# Shaping a minibinder interface against a putative glyoxalase

The starting design is a helical minibinder of 83 residues that rests mainly by its fourth helix on its target, a putative glyoxalase/bleomycin resistance protein/dioxygenase from Actinomycetes.

Target sequence: MSTITDIRTVGITTADQDKAIAFYRDTLGFDVRLDVDGPTRWIEVAPPGGGVSLALEAGDRPTGEISETGIRFTVPDAAAERDALSSGGVSVGELLRWPGVPPMFTFDDPDGNRFVIIEQAS

Starting binder sequence: PSLEELESLVDIDKISVSEMIEKAIELARKLGYEKLAKWLEEEKHSSMIREAFGFLKQDYKKRGYKYISIFEIVKNLAKVVEQ

This is the structural model for those sequences.
């Protein structure tokens, strides 16, 4: 019988941890929860008040490669979020707005890690 | 409803998302929605597109439907993609 209670952290790969921190903090408005030096620098970021964090793990990210992370972020207004990200220079996909489906679109971080934004209306 | 609408009905409990997408591609081609068919063929493995079809399936379930109309799905998608 499993006693697992939560997913605590999900790792993503970045070629430049400082640039990644700047993106998640300054462009997405995330908190930097941990930034611990050592043989392997450990960094976690998360939306304010959020439970699950992203670990920004150093590794090889070939220029121009897109990697789907499988990670979905929720926002109250997907169209507004897409406009804000696009205006800030973020690579965004088309906004899908289908009957019976929450609005959603993709965006890429500077390393080409691809995320999905899904609207959760309140 | 047309014969195409009736023939497109699939049992919600027996169809997978992959099958929904393939049936949508087939019907889009039959109805002459070439842009939609091409787009779905290119995107059929996209995690976002597969998730969107999953939401469509769940929406039908929540409304109490026993069958999904692939025709209705294709017509709605064509309004967005064929423009």
């Amino acid at each position: 019988m499993s006693t697992i209670t939560d997913i605590r952290t999900v790792g993503i790969t970045t070629a430049d941890q400082d640039k990644a921190i700047a993106f998640y903090r300054d462009t997405l408005g995330f908190d930097v929860r941990l930034d611990v030096d050592g043989p392997t620098r450990w960094i976690e970021v998360a939306p304010p008040g959020g439970g699950v964090s992203l670990a920004l793990e150093a590794g090889d990210r070939p220029t121009g490669e897109i990697s789907e992370t499988g990670i979905r972020f929720t926002v109250p207004d997907a169209a507004a979020e897409r406009d804000a990200l696009s205006s800030g220079g973020v690579s965004v996909g088309e906004l899908l707005r289908w009957p019976g489906v929450p609005p959603m679109f993709t965006f890429d971080d500077p390393d080409g890690n691809r995320f999905v934004i899904i609207e959760q209306a309140s | 409803p047309s014969l195409e609408e009736l023939e497109s009905l699939v049992d919600i409990d027996k169809i997978s998302v992959s099958e929904m997408i393939e049936k949508a591609i087939e019907l889009a081609r039959k109805l002459g929605y070439e842009k939609l068919a091409k787009w779905l063929e290119e995107e059929k493995h996209s995690s976002m597109i597969r998730e969107a079809f999953g939401f469509l399936k769940q929406d039908y379930k929540k409304r109490g439907y026993k069958y999904i109309s692939i025709f209705e799905i294709v017509k709605n998608l064509a309004k967005v993609v064929e423009q």

At one end of helix 4, binder Ser47 hydrogen-bonds to target Glu68 and Arg72, and binder Glu51 forms a salt bridge with that arginine. Binder Met48 lies on a patch made of target Leu96, Met104, Phe105, Thr106 and Val116. Farther along, binder Phe55 covers target Val101, Pro102 and Met104. The target's Trp98, in a loop, is surrounded by binder Trp39, Ile49, Ala52, Phe53, Leu56 and Leu77.

The structures and binding effects described here may be plausible, but all are computed and none is measured. Each variant mutates the binder and is compared with the parent sequence, meaning the best design up to that point.

## Variant 1

Aspartate 59 to leucine, together with phenylalanine 71 to lysine, ranks worse than the parent sequence. Binder Asp59 originally touches target Gly100, while binder Phe71, in helix 5, has no stable contact with the target. The variant cannot be placed reliably on the target, so its contacts offer no explanation, and neither mutation can be singled out.

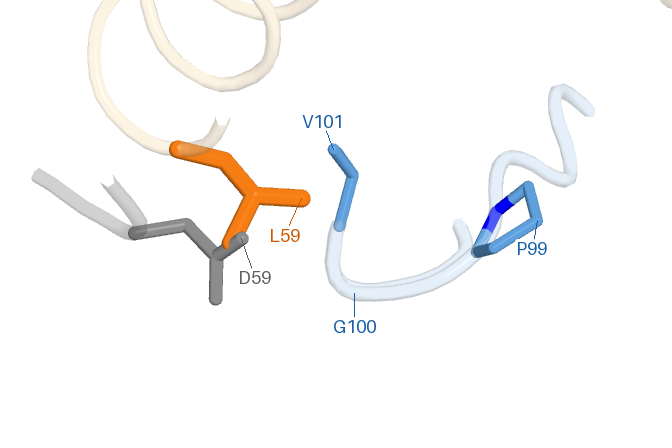
Aspartate 59 to leucine near target Pro99, Gly100 and Val101, with the old side chain gray, the new one orange and target residues blue. The close-ups each come from a single predicted structure, whose polar contacts are dashed; the text goes by what most predictions agree on, which may be fewer bonds.

## Variant 2

Glutamate 51 to asparagine is inferior by the score. The glutamate lies against target Arg72 and pairs with its positive charge, which a neutral amide cannot do. Loss of the salt bridge is a likely cause, although the new complex is too uncertain to show what asparagine does instead.

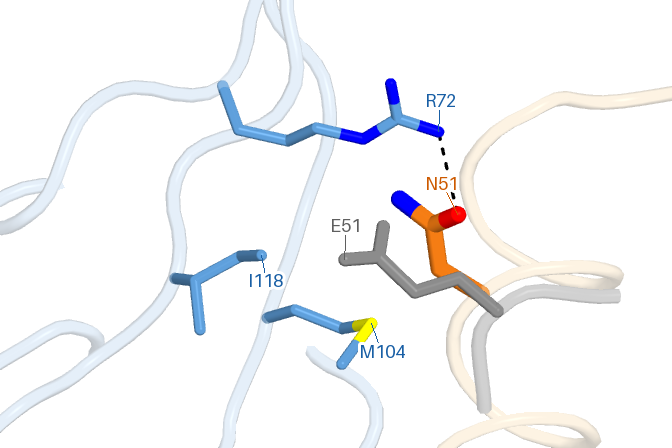
Glutamate 51 to asparagine beside target Arg72, Met104 and Ile118.

## Variant 3

Mutating serine 47 to lysine gives a variant that ranks lower. The small serine hydrogen-bonds to target Glu68 and Arg72. Lysine would bring a positive charge close to the arginine and may be repelled by it, but no dependable bound structure emerges to check this idea.

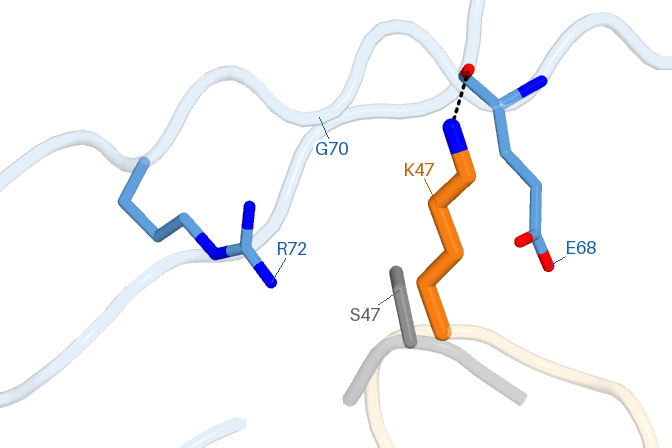
Serine 47 to lysine near target Glu68, Gly70 and Arg72.

## Variant 4

Methionine 48 to leucine is combined with glutamate 51 to aspartate. The variant ranks far better and becomes the parent sequence.

Binder Leu48 keeps the methionine's contacts with target Leu96, Met104, Phe105 and Thr106, but no longer reaches Val116. Binder Asp51, one methylene shorter than glutamate, retains the salt bridge to target Arg72 and shifts its packing from that arginine to Met104. Nearby, binder Phe55 gains target Ile118, while binder Ser47 gives up its hydrogen bonds to target Arg72. Shorter, less flexible side chains may seat the helix more snugly, though this comparison cannot divide the credit between them.

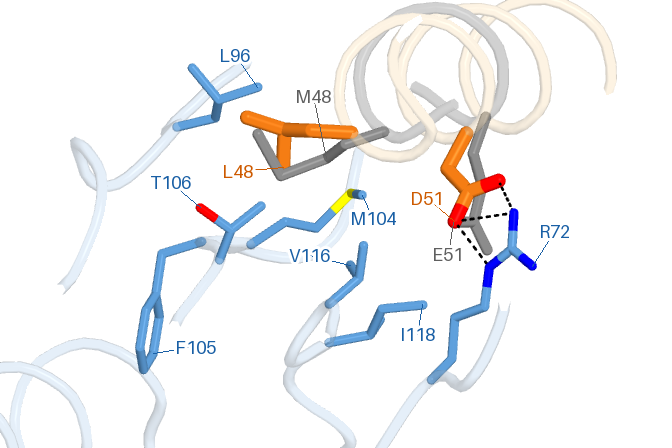
Methionine 48 to leucine and glutamate 51 to aspartate, with target residues including Arg72, Leu96, Met104 and Ile118.

## Variant 5

Tryptophan 39 to tyrosine is superior by the score and is carried forward. From helix 3, the tryptophan presses against target Leu96 and Trp98, whereas the smaller tyrosine only grazes them. Binder Ala52 now reaches target Leu96. Removing the bulky indole may relieve crowding and let helix 4 settle against the target loop.

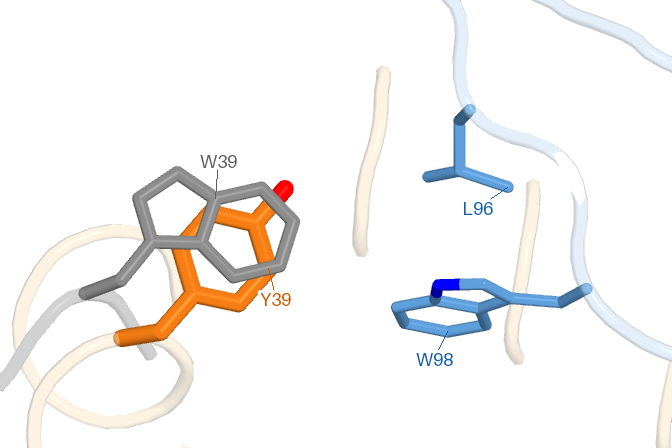
Tryptophan 39 to tyrosine next to target Leu96 and Trp98.

## Variant 6

With aspartate 51 to leucine and phenylalanine 55 to tyrosine, the design ranks far lower. Binder Leu51 touches target Arg72, Met104 and Ile118 but cannot form a salt bridge. Binder Tyr55 keeps the phenylalanine's partners. Elsewhere, binder Ser47 loses a hydrogen bond to target Glu68, and binder Asp59 leaves target Gly100. The lost polar interactions are a plausible cause, but the pair alone does not establish which mutation is responsible.

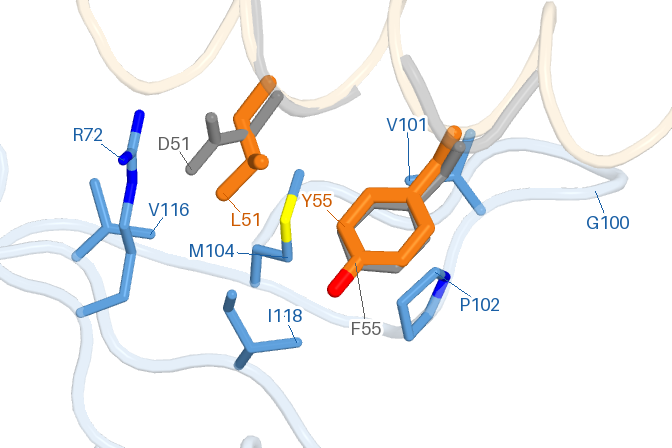
Aspartate 51 to leucine and phenylalanine 55 to tyrosine, with target residues including Arg72, Val101, Pro102 and Met104.

## Variant 7

Leucine 48 to valine ranks worse than the parent sequence. Valine still meets target Met104 and Thr106 but falls short of Leu96 and Phe105, and binder Asp59 loses contact with target Gly100. Both side chains are hydrophobic, so the difference probably lies in reach: valine is shorter, branches close to the backbone and covers less of the patch.

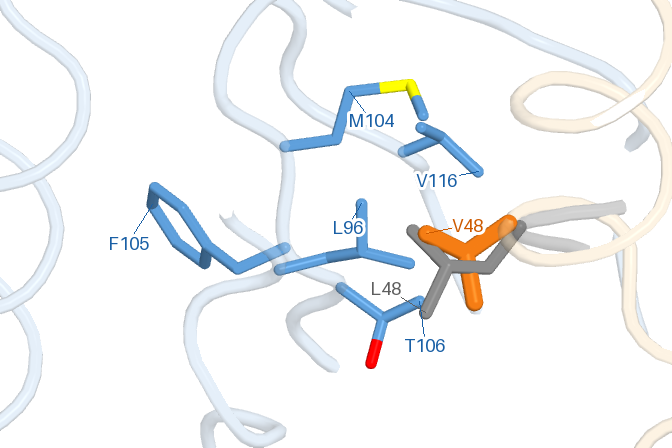
Leucine 48 to valine against target Leu96, Met104, Phe105, Thr106 and Val116.

## Variant 8

On its own, phenylalanine 55 to tyrosine ranks about level with the parent sequence, which is retained. Either ring lies against target Val101, Pro102, Met104 and Ile118, and the added hydroxyl appears to be tolerated without benefit. Tyrosine alone therefore does not account for the drop in variant 6.

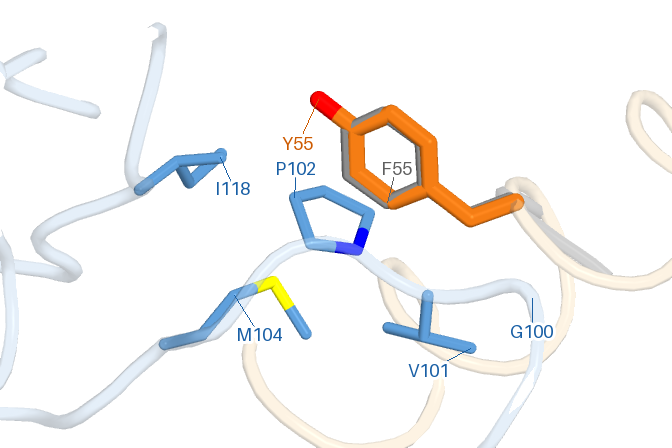
Phenylalanine 55 to tyrosine among target Gly100, Val101, Pro102, Met104 and Ile118.

## Variant 9

Leucine 56 to proline is far inferior by the score. Leucine contacts both Trp98 and Val101 in the target loop, and proline keeps only Val101. Proline also lacks the amide hydrogen needed for a helical hydrogen bond, so it may distort the helix that carries most of the interface.

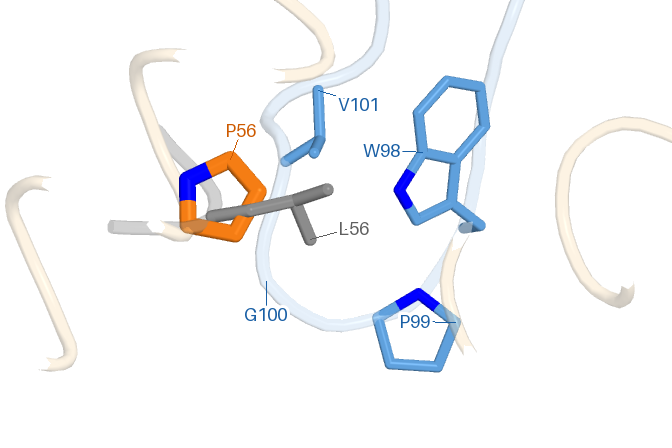
Leucine 56 to proline beside target Trp98, Pro99, Gly100 and Val101.

## Variant 10

As a single mutation, aspartate 51 to leucine ranks lower. The salt bridge to target Arg72 gives way to packing against Arg72, Met104 and Ile118, and binder Asp59 moves off target Gly100. Extra nonpolar contact apparently does not repay the loss of charge pairing. The drop is smaller than in variant 6, suggesting that binder Tyr55 is less well tolerated once leucine replaces the aspartate.

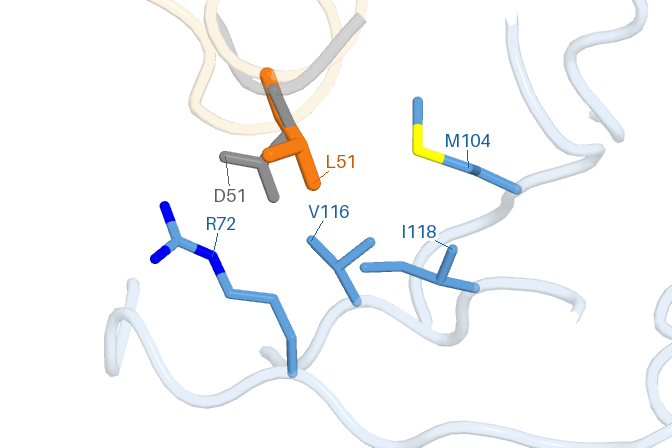
Aspartate 51 to leucine near target Arg72, Met104, Val116 and Ile118.

## Variant 11

Pairing leucine 40 to arginine with phenylalanine 55 to methionine yields a design that ranks far worse. Binder Leu40 only brushes target Trp98, and the arginine finds no lasting partner on the target. Binder Met55 meets the same residues as the phenylalanine. Binder Leu56 loses target Trp98, while binder Val80 gains target Pro99.

A flexible methionine may fill the site less well than a flat ring, or the arginine may disturb the binder's own packing around helix 3. The two effects cannot be separated here.

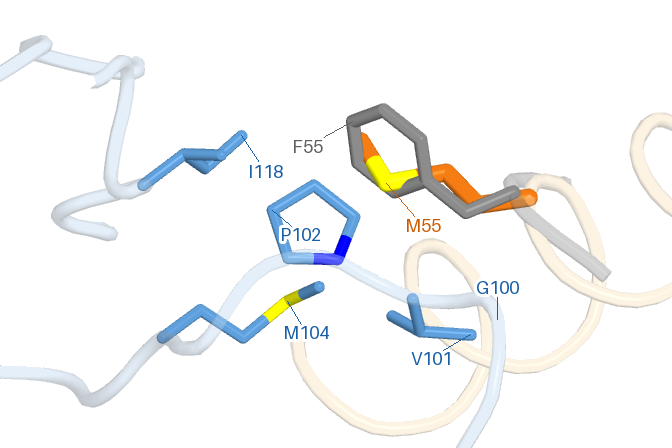
Phenylalanine 55 to methionine among target Gly100, Val101, Pro102, Met104 and Ile118.

## Variant 12

Leucine 56 to phenylalanine ranks far lower than the parent sequence. The ring keeps the leucine's partners, target Trp98 and Val101, but the surrounding contacts shift. Binder Phe53 loses target Trp98 as binder Tyr39 gains it, binder Ala52 trades target Leu96 for Val101, and binder Asp59 leaves target Gly100. The pattern suggests that the larger side chain fits only by disturbing how the loop sits on the helix.

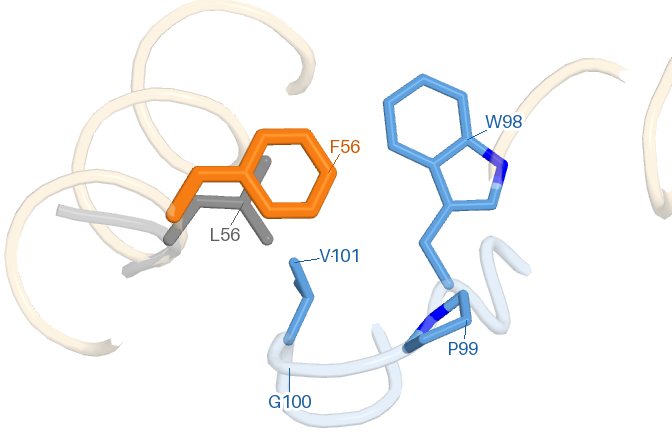
Leucine 56 to phenylalanine beside target Trp98, Pro99, Gly100 and Val101.

## Variant 13

Aspartate 51 to glutamate, which restores the starting residue, is inferior by the score. Glutamate preserves the salt bridge to target Arg72 and the contact with Met104, and adds Ile118, while binder Asp59 loses target Gly100. Since the charge is unchanged, length or flexibility probably matters too. This reversal indicates that aspartate contributes to the gain in variant 4.

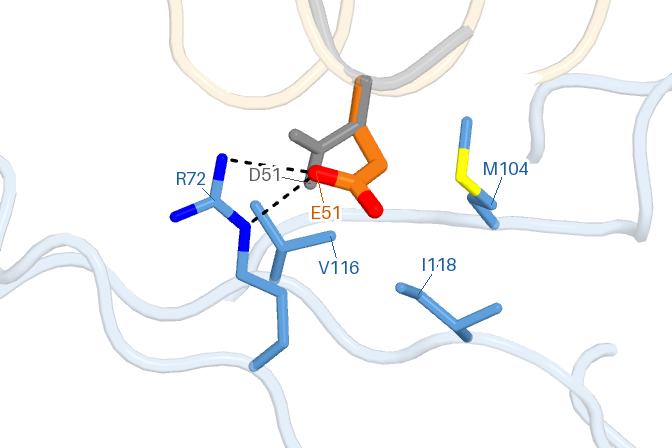
Aspartate 51 to glutamate near target Arg72, Met104, Val116 and Ile118.

## Variant 14

Tyrosine 39 to glutamate leaves the ranking essentially unchanged and is not adopted. The tyrosine's faint contacts with target Leu96 and Trp98 disappear, and binder Leu40 now rests on target Trp98. That so different a residue serves about equally suggests that variant 5 benefits more from removing tryptophan than from adding tyrosine.

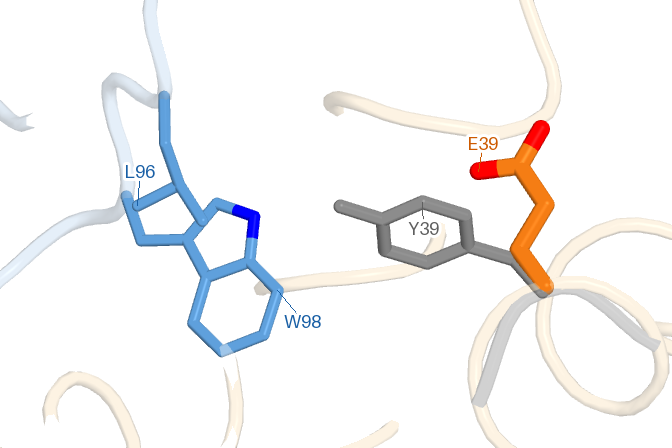
Tyrosine 39 to glutamate next to target Leu96 and Trp98.

## Variant 15

Leucine 48 to methionine, another return to a starting residue, ranks about the same, so leucine stays. Methionine covers target Leu96, Met104, Phe105 and Thr106 as leucine does, and also reaches Val116 without evident benefit. Both seem long enough for the patch. Read with variant 13, this points to binder Asp51 as the main source of the gain in variant 4.

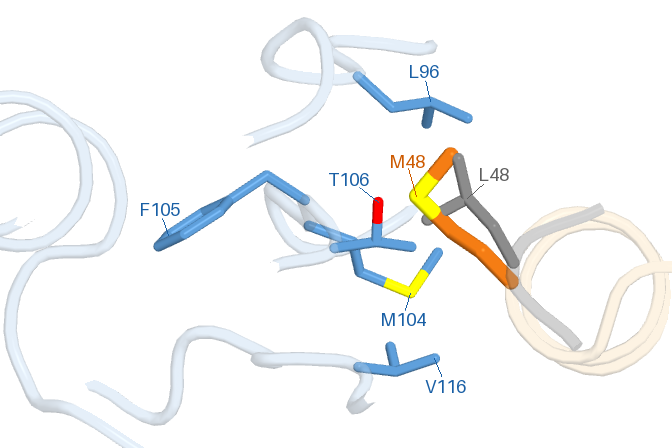
Leucine 48 to methionine against target Leu96, Met104, Phe105, Thr106 and Val116.

## Variant 16

Serine 47 to methionine is comparable by the score, and the parent sequence stands. The backbone hydrogen bond to target Glu68 survives, while the side-chain hydrogen bond is replaced by packing against target Glu68, Gly70 and Val116. These changes may roughly cancel. Room for a long neutral residue fits the idea that charge is the difficulty with lysine in variant 3, although that variant has a different parent sequence.

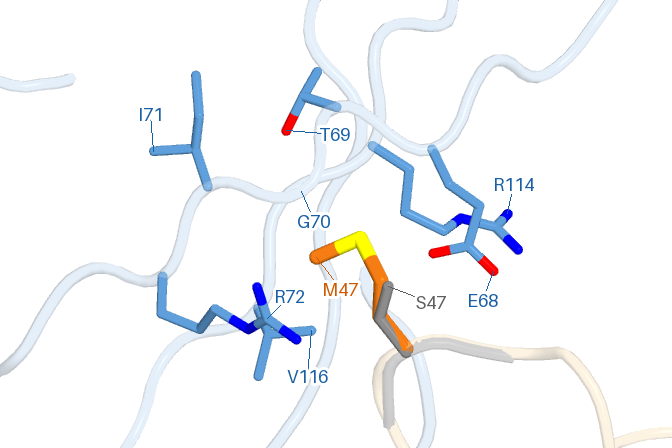
Serine 47 to methionine, with target residues including Glu68, Gly70, Arg72 and Val116.

## Variant 17

Together, aspartate 51 to leucine and phenylalanine 55 to histidine rank far worse. Binder Leu51 lies against target Arg72, Met104, Val116 and Ile118 without the salt bridge. Binder His55 keeps target Val101 and Pro102 but loses Met104 and Ile118. The drop exceeds that for leucine alone in variant 10, so the smaller, more polar ring probably adds a cost by covering less of the hydrophobic surface.

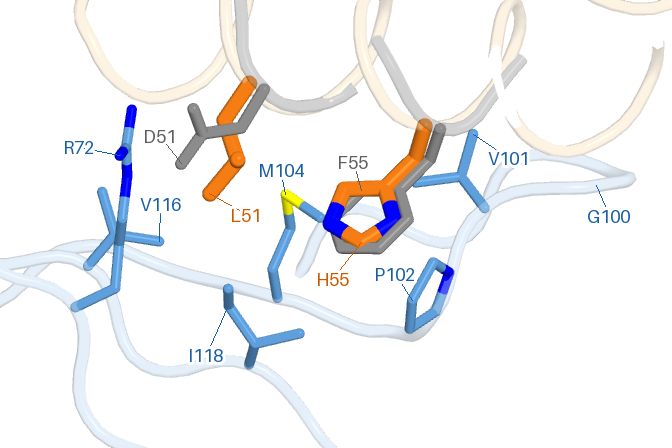
Aspartate 51 to leucine and phenylalanine 55 to histidine, with target residues including Arg72, Val101, Pro102, Met104 and Ile118.

## Variant 18

Leucine 77 to valine ranks higher and enters the parent sequence. This binder position lies in helix 5 and touches target Trp98 both before and after the mutation. The smaller side chain may fit the indole more comfortably, but the contacts themselves do not explain the gain.

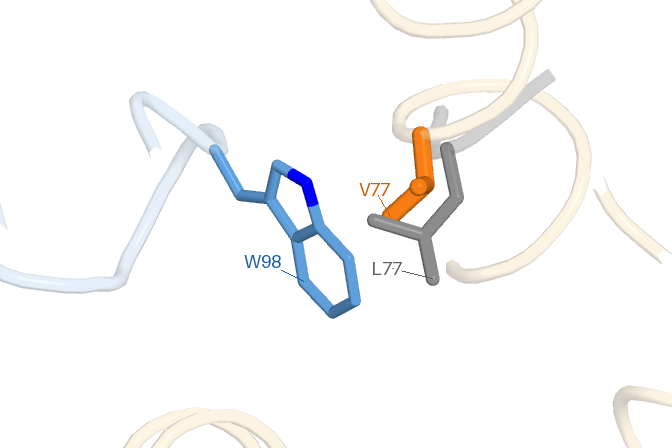
Leucine 77 to valine beside target Trp98.

## Variant 19

Aspartate 51 to leucine, now in the binder carrying Val77, is inferior by the score and is not kept. Leucine spreads over target Arg72, Met104, Val116 and Ile118, but the salt bridge is gone and binder Ser47 loses a hydrogen bond to target Glu68. As in variant 10, hydrophobic packing seems a poor substitute for a carboxylate beside the arginine.

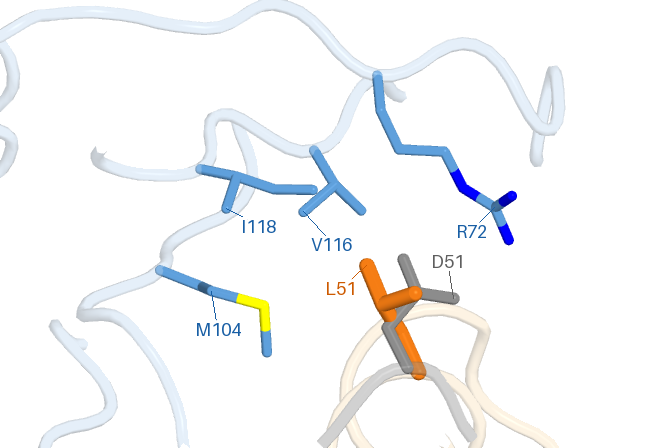
Aspartate 51 to leucine alongside target Arg72, Met104, Val116 and Ile118.

## The final design

The best design is variant 18, which ranks far better than the start and has a confidently predicted interface. It carries tryptophan 39 to tyrosine, methionine 48 to leucine, glutamate 51 to aspartate and leucine 77 to valine.

Final binder sequence: PSLEELESLVDIDKISVSEMIEKAIELARKLGYEKLAKYLEEEKHSSLIRDAFGFLKQDYKKRGYKYISIFEIVKNVAKVVEQ

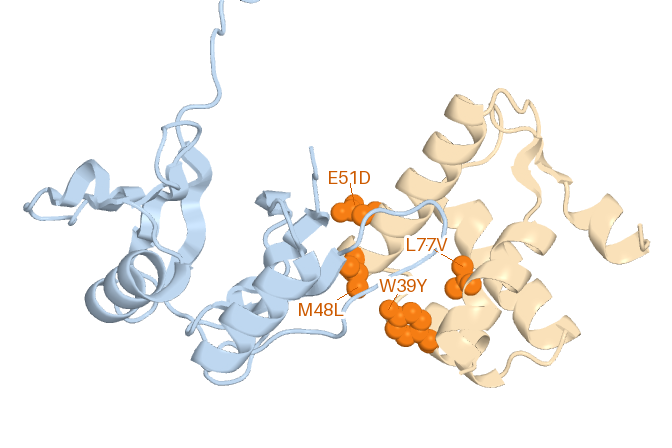
The whole final complex, with the target pale blue, the binder pale orange and the side chains that differ from the start as orange spheres.

## What this target wants from a binder

The predictions favor a helix that lies across the target's strands and its Trp98 loop, with binder positions 48, 51, 55 and 56 carrying much of the interface. At position 51 they favor a short acidic side chain paired with target Arg72: aspartate outranks both glutamate and leucine, and asparagine falls below glutamate. Position 48 suits leucine or methionine, which span the patch from target Leu96 to Thr106, better than the shorter valine. Position 55 suits phenylalanine or tyrosine, bridging target Val101 and Pro102 to Met104 and Ile118. Histidine and methionine there appear only in double mutants, both of which rank far lower.

Around target Trp98, the predictions favor close hydrophobic packing without excess bulk, supplied by binder Ile49, Ala52, Phe53, Leu56 and Val77. Proline and phenylalanine are to be avoided at position 56, valine is preferred to leucine at 77, and position 39 does better without tryptophan. At the other end of the site, binder position 47 keeps a backbone hydrogen bond to target Glu68 with either serine or methionine, while lysine, so close to target Arg72, is best avoided.